Interviewer: The target is a bacterial calcium/calmodulin-dependent protein kinase II association-domain protein.

Target sequence: MEKEITALFDVWNKALQTGDPNKVAELYEYNAILLPTVSNKVRHNHDEIADYFVTFLAKKPVGKIDEGNVRTFGDIAINSGVYTFTFEDGSAVTARFTYVYRWNGQDWKIIEHHSSAMPEK

Starting minibinder: QNSQFKIYPEFYDDLNAKQVRKVLDYYLEKRARRKANGVPESKSLTALIAFVKRVLAAKEAADAARRLHQ

A model of the two together, with the target as the first chain:
């Protein structure tokens, strides 16, 4: 179970590397909530989620989990921690994250994704 | 009429001209695919494309200005 949930990040990260925002959005439920690190606007559906990822993917991000904490509660799984993205220009950003996944009978889908800036300098 | 394609100017602050061109190409392709599939023209997508074109022009002008100080 923990390995299975951890692997969902790798699937999501590979979707980022396709450069296709729609392939990223497909990993979310239709009514999933995304709270992205660098946007003031909450994303409420696939179109809004894909539109967020258009500009993010333009920077060619590659993610790495620095710390993950997987917990499961029946058909809900939560992974919370810290990840770092590196971009094609050599820059990087580190953020705190929470992914909430729900088993829909066939796949684990993201139902909530929160990413926030590191508050300490 | 449909606000499906909202404009978020802050997303472009850290993009260079090449990256803005990729964003523009994405939305141009999306418009072309929608037309090919018979989807009615979206005023919000048209407005977004116009916005991204203006951002691209501004980034290119900034690049040109920077070269004058090389």
């Amino acid at each position: 179970m923990e390995k299975e949930i951890t692997a969902l990040f790798d699937v999501w990260n590979k979707a980022l590397q396709t450069g296709d925002p729609n392939k990223v959005a497909e990993l979310y439920e239709y009514n999933a909530i995304l709270l992205p690190t660098v946007s003031n606007k909450v994303r409420h559906n696939h179109d809004e989620i894909a539109d967020y990822f258009v500009t993010f993917l333009a920077k060619k991000p590659v993610g790495k989990i620095d710390e993950g904490n997987v917990r499961t509660f029946g058909d809900i799984a939560i992974n919370s921690g810290v990840y770092t993205f590196t971009f094609e220009d050599g820059s990087a950003v580190t953020a705190r994250f929470t992914y909430v996944y729900r088993w829909n009978g066939q796949d684990w889908k993201i139902i909530e994704h929160h990413s926030s800036a590191m508050p300490e300098k | 009429q449909n606000s499906q394609f909202k404009i978020y100017p802050e997303f472009y602050d850290d993009l260079n001209a090449k990256q803005v061109r990729k964003v523009l190409d994405y939305y141009l392709e999306k418009r072309a695919r929608r037309k090919a599939n018979g989807v009615p023209e979206s005023k919000s997508l048209t407005a977004l494309i116009a916005f991204v074109k203006r951002v691209l022009a501004a980034k290119e002008a900034a690049d040109a200005a920077r070269r004058l100080h090389q």

Designer: Every structure and binding outcome here is predicted by computation, and none is measured.

Interviewer: The first round is Q19D, in the binder's second helix. What happens?

Designer: It is predicted to weaken binding. Gln19 rests against the target's Ala58 and hydrogen-bonds to its Glu88, whereas with aspartate the binder cannot be placed reliably. A shorter, negative side chain is probably a poor partner for that glutamate. The starting design remains the current lead.

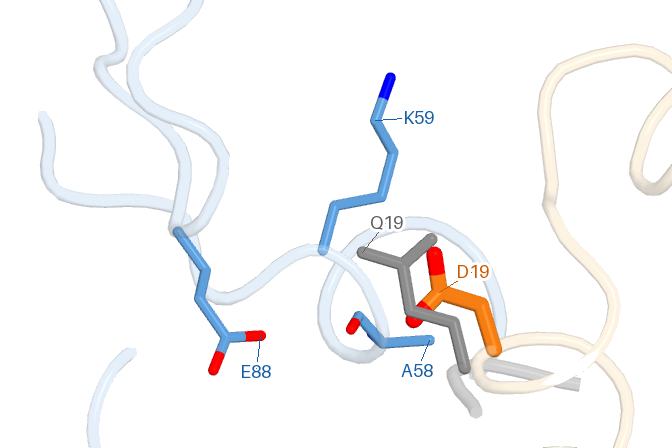
Q19D, with the old side chain in gray, the new one in orange, and target residues Ala58, Lys59 and Glu88 in blue. Each close-up shows one of several predicted models, with close polar atoms joined by dashes; the text follows the consensus of the predictions, so the two can differ.

Interviewer: What about a neutral residue there, Q19S?

Designer: The modelled interface deteriorates sharply, leaving no dependable binding position. Serine can hydrogen-bond, but it is probably too short to reach the target's Glu88 or cover its Ala58 as glutamine does.

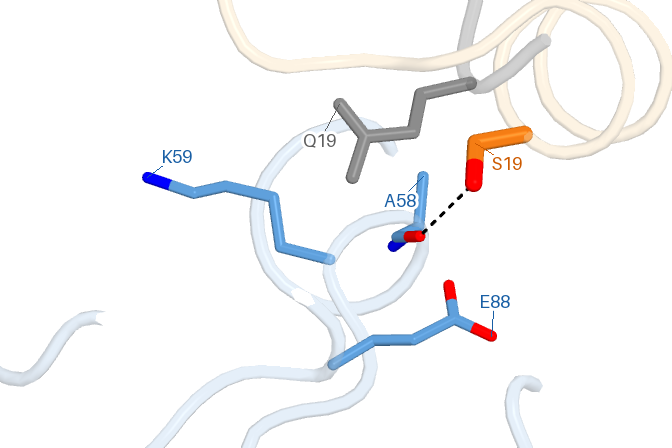
Q19S beside the target's Ala58, Lys59 and Glu88.

Interviewer: Further along that helix, how does Y26Q fare?

Designer: It is predicted to weaken binding greatly. The binder's Tyr26 lies against Pro21 and Val54 of the target, and with glutamine the docking becomes uncertain. That nonpolar patch likely suits a broad ring better than a flexible amide.

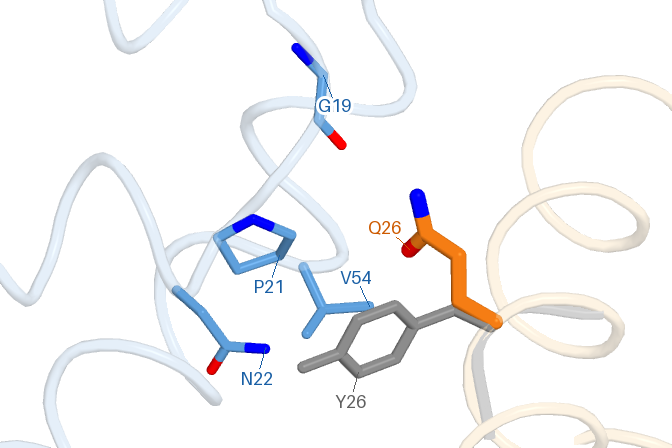
Y26Q laid onto the current lead's pose, with target residues Gly19, Pro21, Asn22 and Val54.

Interviewer: And V23Q, one helical turn back?

Designer: The modelled interface deteriorates badly. The binder's Val23 nestles against the target's Val54 and Thr55, while the variant finds no convincing fit. Glutamine may put a polar group where it loses water without gaining a partner.

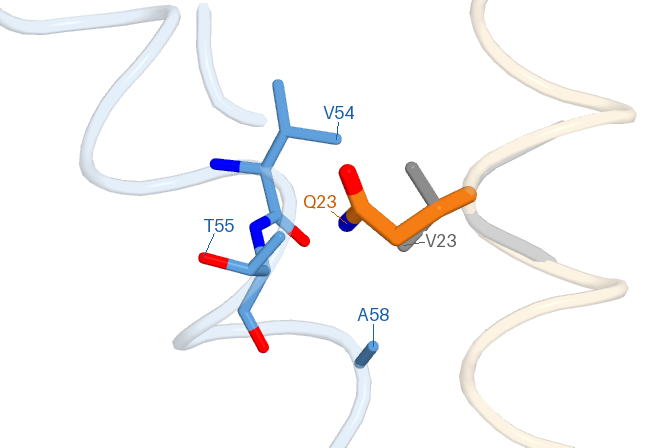
V23Q overlaid on the current lead's pose, near target residues Val54, Thr55 and Ala58.

Interviewer: What does Y8D do, in the loop before the first helix?

Designer: Predicted binding stays about the same. The binder's Tyr8 leans on the target's Arg43, and aspartate replaces that contact with salt bridges to the target's Lys41 and Arg43. This basic patch seems to accept either a ring or an acid. The current lead keeps tyrosine.

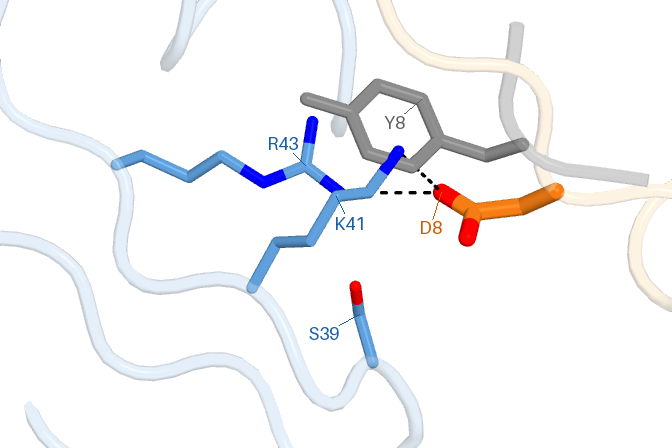
Y8D with the target's Ser39, Lys41 and Arg43.

Interviewer: And Q4Y, nearer the binder's amino terminus?

Designer: The modelled interface is essentially unchanged. Gln4 only grazes the target's Asp51, and tyrosine merely brushes its Lys41. Neither appears to contribute much from this loop position, and the substitution is not kept.

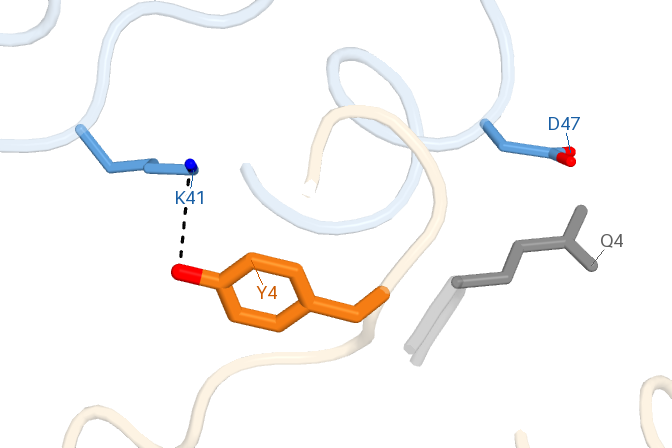
Q4Y with target residues Lys41 and Asp47.

Interviewer: Back in the second helix, what comes of Y27H?

Designer: It is predicted to weaken binding substantially. The binder's Tyr27 hydrogen-bonds to the target's Asp51 and sits against its Val54. With histidine, no trustworthy complex emerges. The smaller ring, though aromatic and polar, may be unable to span both partners.

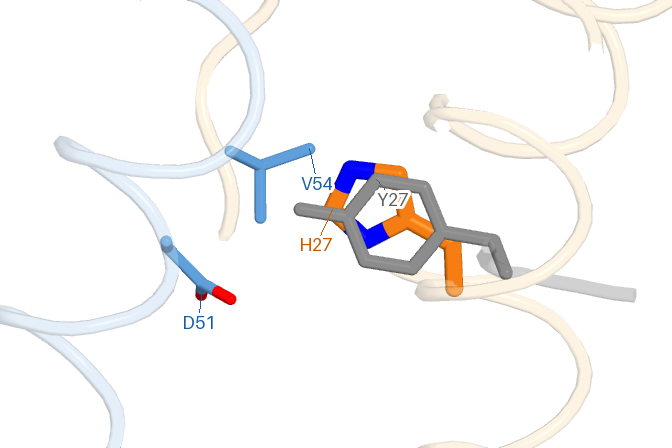
Y27H beside the target's Asp51 and Val54.

Interviewer: How about V23S?

Designer: The modelled interface deteriorates severely, and the binder's placement is unresolved. Serine offers little nonpolar surface to replace valine's against the target's Val54 and Thr55. Together with glutamine, it suggests that polar side chains suit this spot poorly.

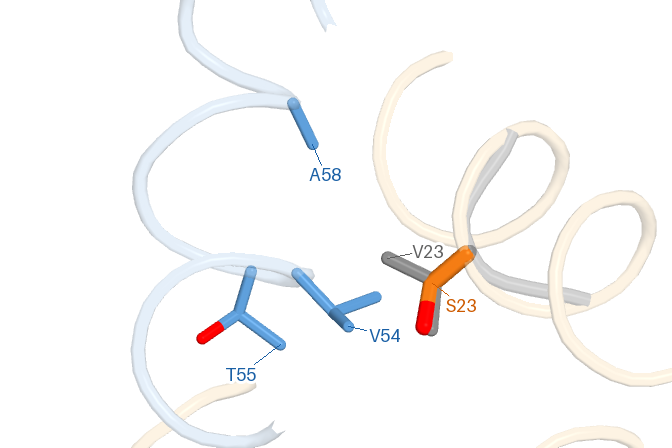
V23S superimposed on the current lead's pose, with target residues Val54, Thr55 and Ala58.

Interviewer: What is the effect of Y27V?

Designer: This substitution is predicted to weaken binding by a wide margin, with no reliable docking. Valine is hydrophobic, but cannot hydrogen-bond to the target's Asp51 and probably falls short of its Val54. As with histidine, the loss of tyrosine's reach and hydroxyl is a plausible cause.

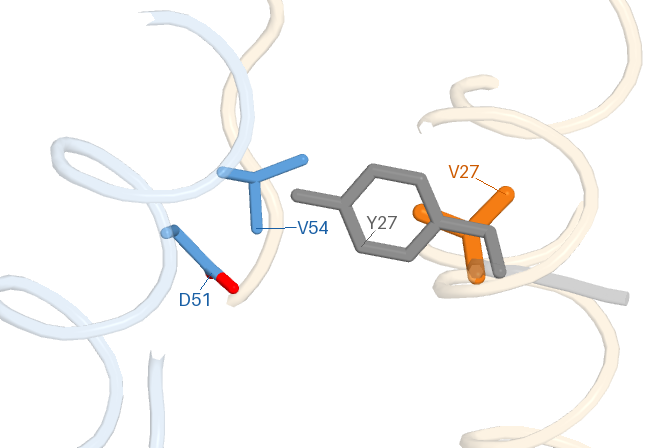
Y27V near target residues Asp51 and Val54.

Interviewer: And D14E, in the loop between the first two helices?

Designer: The modelled interface holds steady. Both acids form a salt bridge with the target's Lys59, whose flexible side chain presumably accommodates the difference in length. Asp14 stays in the current lead.

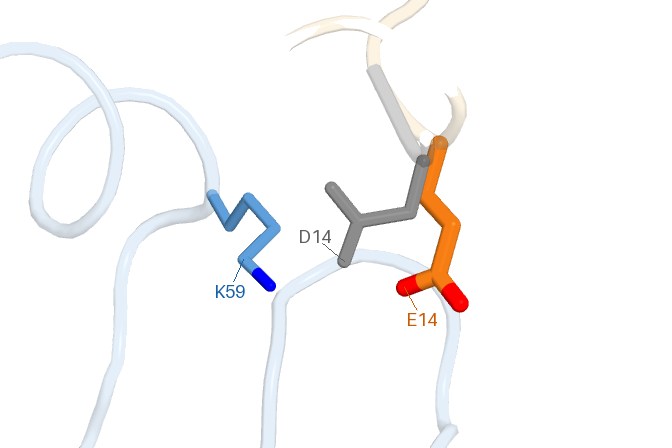
D14E with the target's Lys59.

Interviewer: Q19E swaps an amide for an acid of similar shape. How does it do?

Designer: It is predicted to weaken binding markedly, and the binder has no well-defined position. Glutamate matches glutamine's length but ordinarily cannot donate a hydrogen bond to the target's Glu88, and would repel it. All three replacements fit a need for both reach and a donor, although the contacts do not explain why aspartate costs less.

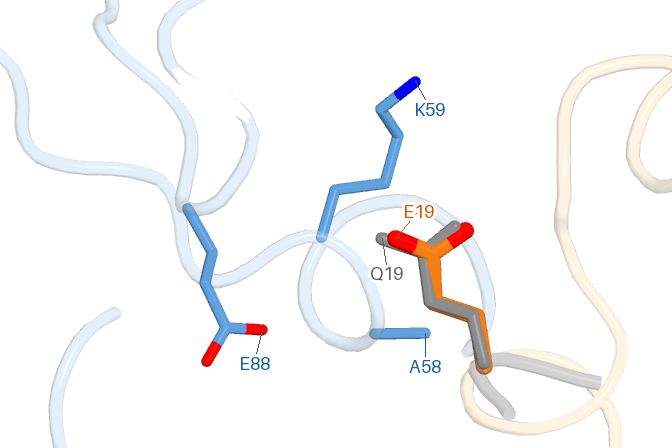
Q19E alongside target residues Ala58, Lys59 and Glu88.

Interviewer: In the first helix, what happens with F11E?

Designer: The modelled interface improves. The binder's Phe11 lies against the target's Tyr52 and Thr55. Glutamate gives up the Tyr52 contact but still touches Thr55, hydrogen-bonds to the target's Ser39 and Thr55, and forms a salt bridge with its Arg43. Those hydroxyls and the positive charge apparently suit a carboxylate better than a ring. This variant becomes the current lead.

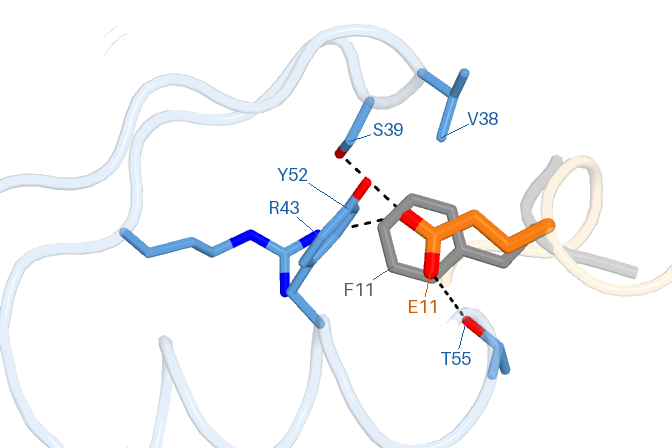
F11E among the target's Val38, Ser39, Arg43, Tyr52 and Thr55.

Interviewer: And next door, Y12N?

Designer: Against the new lead, the modelled interface deteriorates steeply. The binder's Tyr12 covers the target's Thr55, and the asparagine variant cannot be docked with any certainty. A small amide probably cannot supply the ring's packing surface.

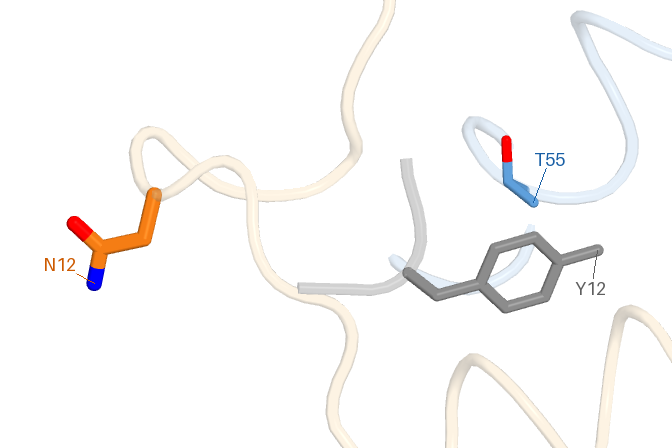
Y12N laid onto the current lead's pose, beside the target's Thr55.

Interviewer: What does a larger nonpolar residue do at binder position 23, as in V23F?

Designer: It is predicted to weaken binding greatly, yielding no credible arrangement. Phenylalanine may be too bulky for the space valine fills against the target's Val54 and Thr55. Across the substitutions here, both compact size and nonpolar character seem to matter.

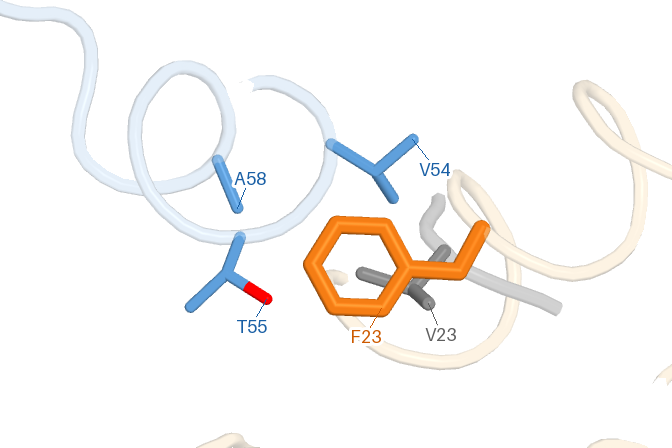
V23F with target residues Val54, Thr55 and Ala58.

Interviewer: How does S3Y fare, in the amino-terminal loop?

Designer: It is predicted to strengthen binding. The binder's Ser3 has no consistent contact with the target. Tyrosine reaches the target's Asp47, Glu48 and Asp51, lying against them and hydrogen-bonding to Asp51 and the backbone of Asp47. A long ring tipped with a donor seems well matched to this acidic stretch of helix. S3Y joins F11E in the current lead.

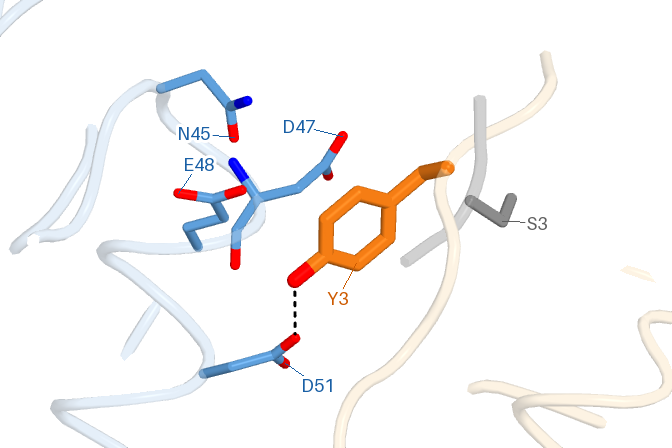
S3Y beside the target's Asn45, Asp47, Glu48 and Asp51.

Interviewer: What about L15S, in the loop leading to the second helix?

Designer: The modelled interface deteriorates heavily. The binder's Leu15 tucks against the target's Thr55 and Lys59. With serine the binder shifts, and the new side chain hydrogen-bonds to the target's Asp51 instead. Binder Tyr3 loses its bond to the backbone of target Asp47 and its packing against Asp51, while binder Glu11 loses its bond to target Thr55. Leucine's bulk likely helps seat the whole binder, and the current lead retains it.

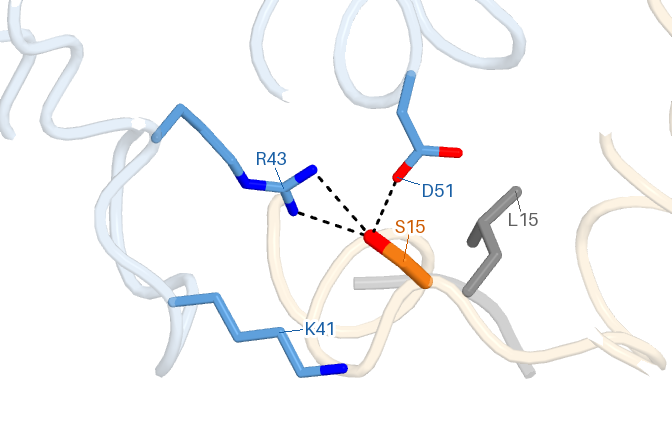
L15S, with the old binder laid onto the new pose, near target residues Lys41, Arg43 and Asp51.

Interviewer: Returning to binder position 11, what follows from E11N?

Designer: It is predicted to weaken binding considerably. Glutamate's hydrogen bonds to the target's Ser39 and Thr55 and its salt bridge with Arg43 disappear, and asparagine makes no lasting contact. Binder Tyr3 also loses its backbone bond to target Asp47 and its packing against Asp47 and Asp51. A new salt bridge from binder Lys30 to target Asp51 does not compensate. The likely trouble is that asparagine has neither glutamate's charge and reach nor phenylalanine's surface. Glu11 stays.

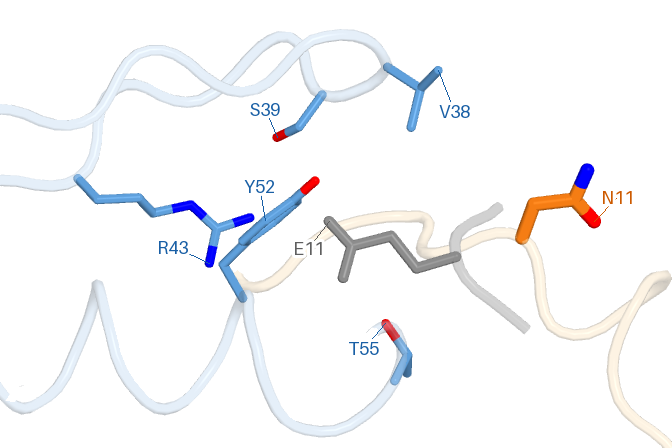
E11N among target residues Val38, Ser39, Arg43, Tyr52 and Thr55.

Interviewer: And K22R, in the second helix?

Designer: The modelled interface improves. The binder's Lys22 sits near another positive charge, the target's Lys60. Arginine does too, but it also rests against the target's Ala58 and Lys60, hydrogen-bonds to the Ala58 backbone and forms a salt bridge with its Glu88. These gains from the broad, donor-rich side chain appear to outweigh the hydrogen bonds lost elsewhere, from binder Tyr3 to the backbone of target Asp47 and from binder Glu11 to target Thr55. K22R is carried forward.

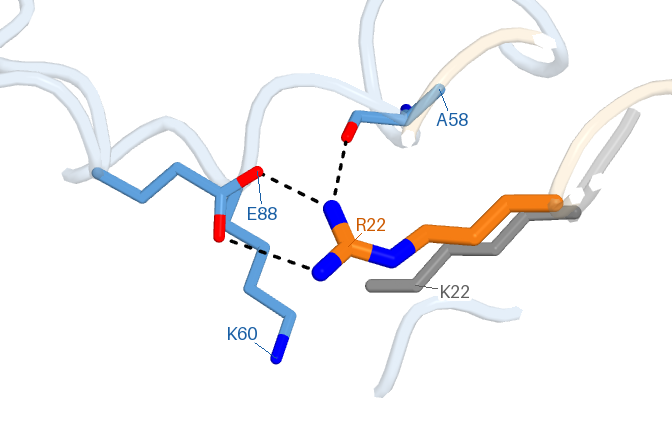
K22R with the target's Ala58, Lys60 and Glu88.

Interviewer: Which design comes out best overall?

Designer: The one combining S3Y, F11E and K22R. Its interface is confidently modelled, and together the substitutions are predicted to strengthen binding greatly over the start.

Final sequence: QNYQFKIYPEEYDDLNAKQVRRVLDYYLEKRARRKANGVPESKSLTALIAFVKRVLAAKEAADAARRLHQ

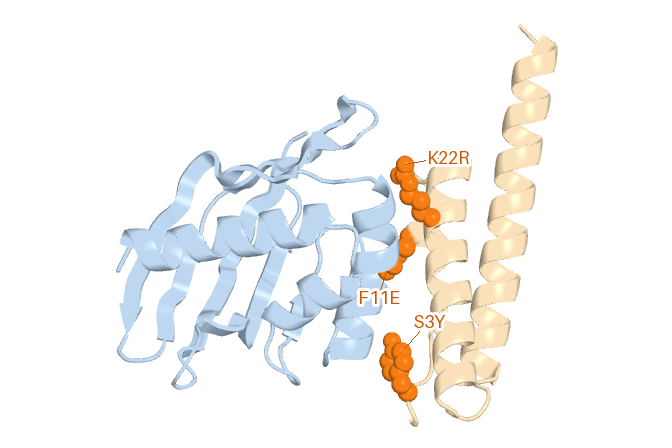
The whole final complex, with the target in pale blue, the binder in pale orange and the side chains that differ from the start as orange spheres.

Interviewer: So what does this target want from a binder?

Designer: The predictions favor close packing around the target's Val54 and Thr55, extending to its Pro21 and Lys59. The binder supplies this with rings at Tyr12 and Tyr26, a bulky aliphatic Leu15 and a compact Val23.

Around that core, they favor side chains long enough to reach polar partners. Binder Tyr3 and Tyr27 combine packing with hydrogen bonds to target Asp51. Binder Glu11 meets the target's Ser39 and Arg43, and binder Gln19 and Arg22 engage its Ala58 and Glu88. There is more latitude at binder position 14, where either acid pairs with target Lys59, at position 8, which takes tyrosine or aspartate, and at the peripheral position 4.

The predictions disfavor polar replacements for the binder's core residues, a large ring at position 23, an acid or a short side chain at 19, smaller residues at 27, and a short neutral amide at 11.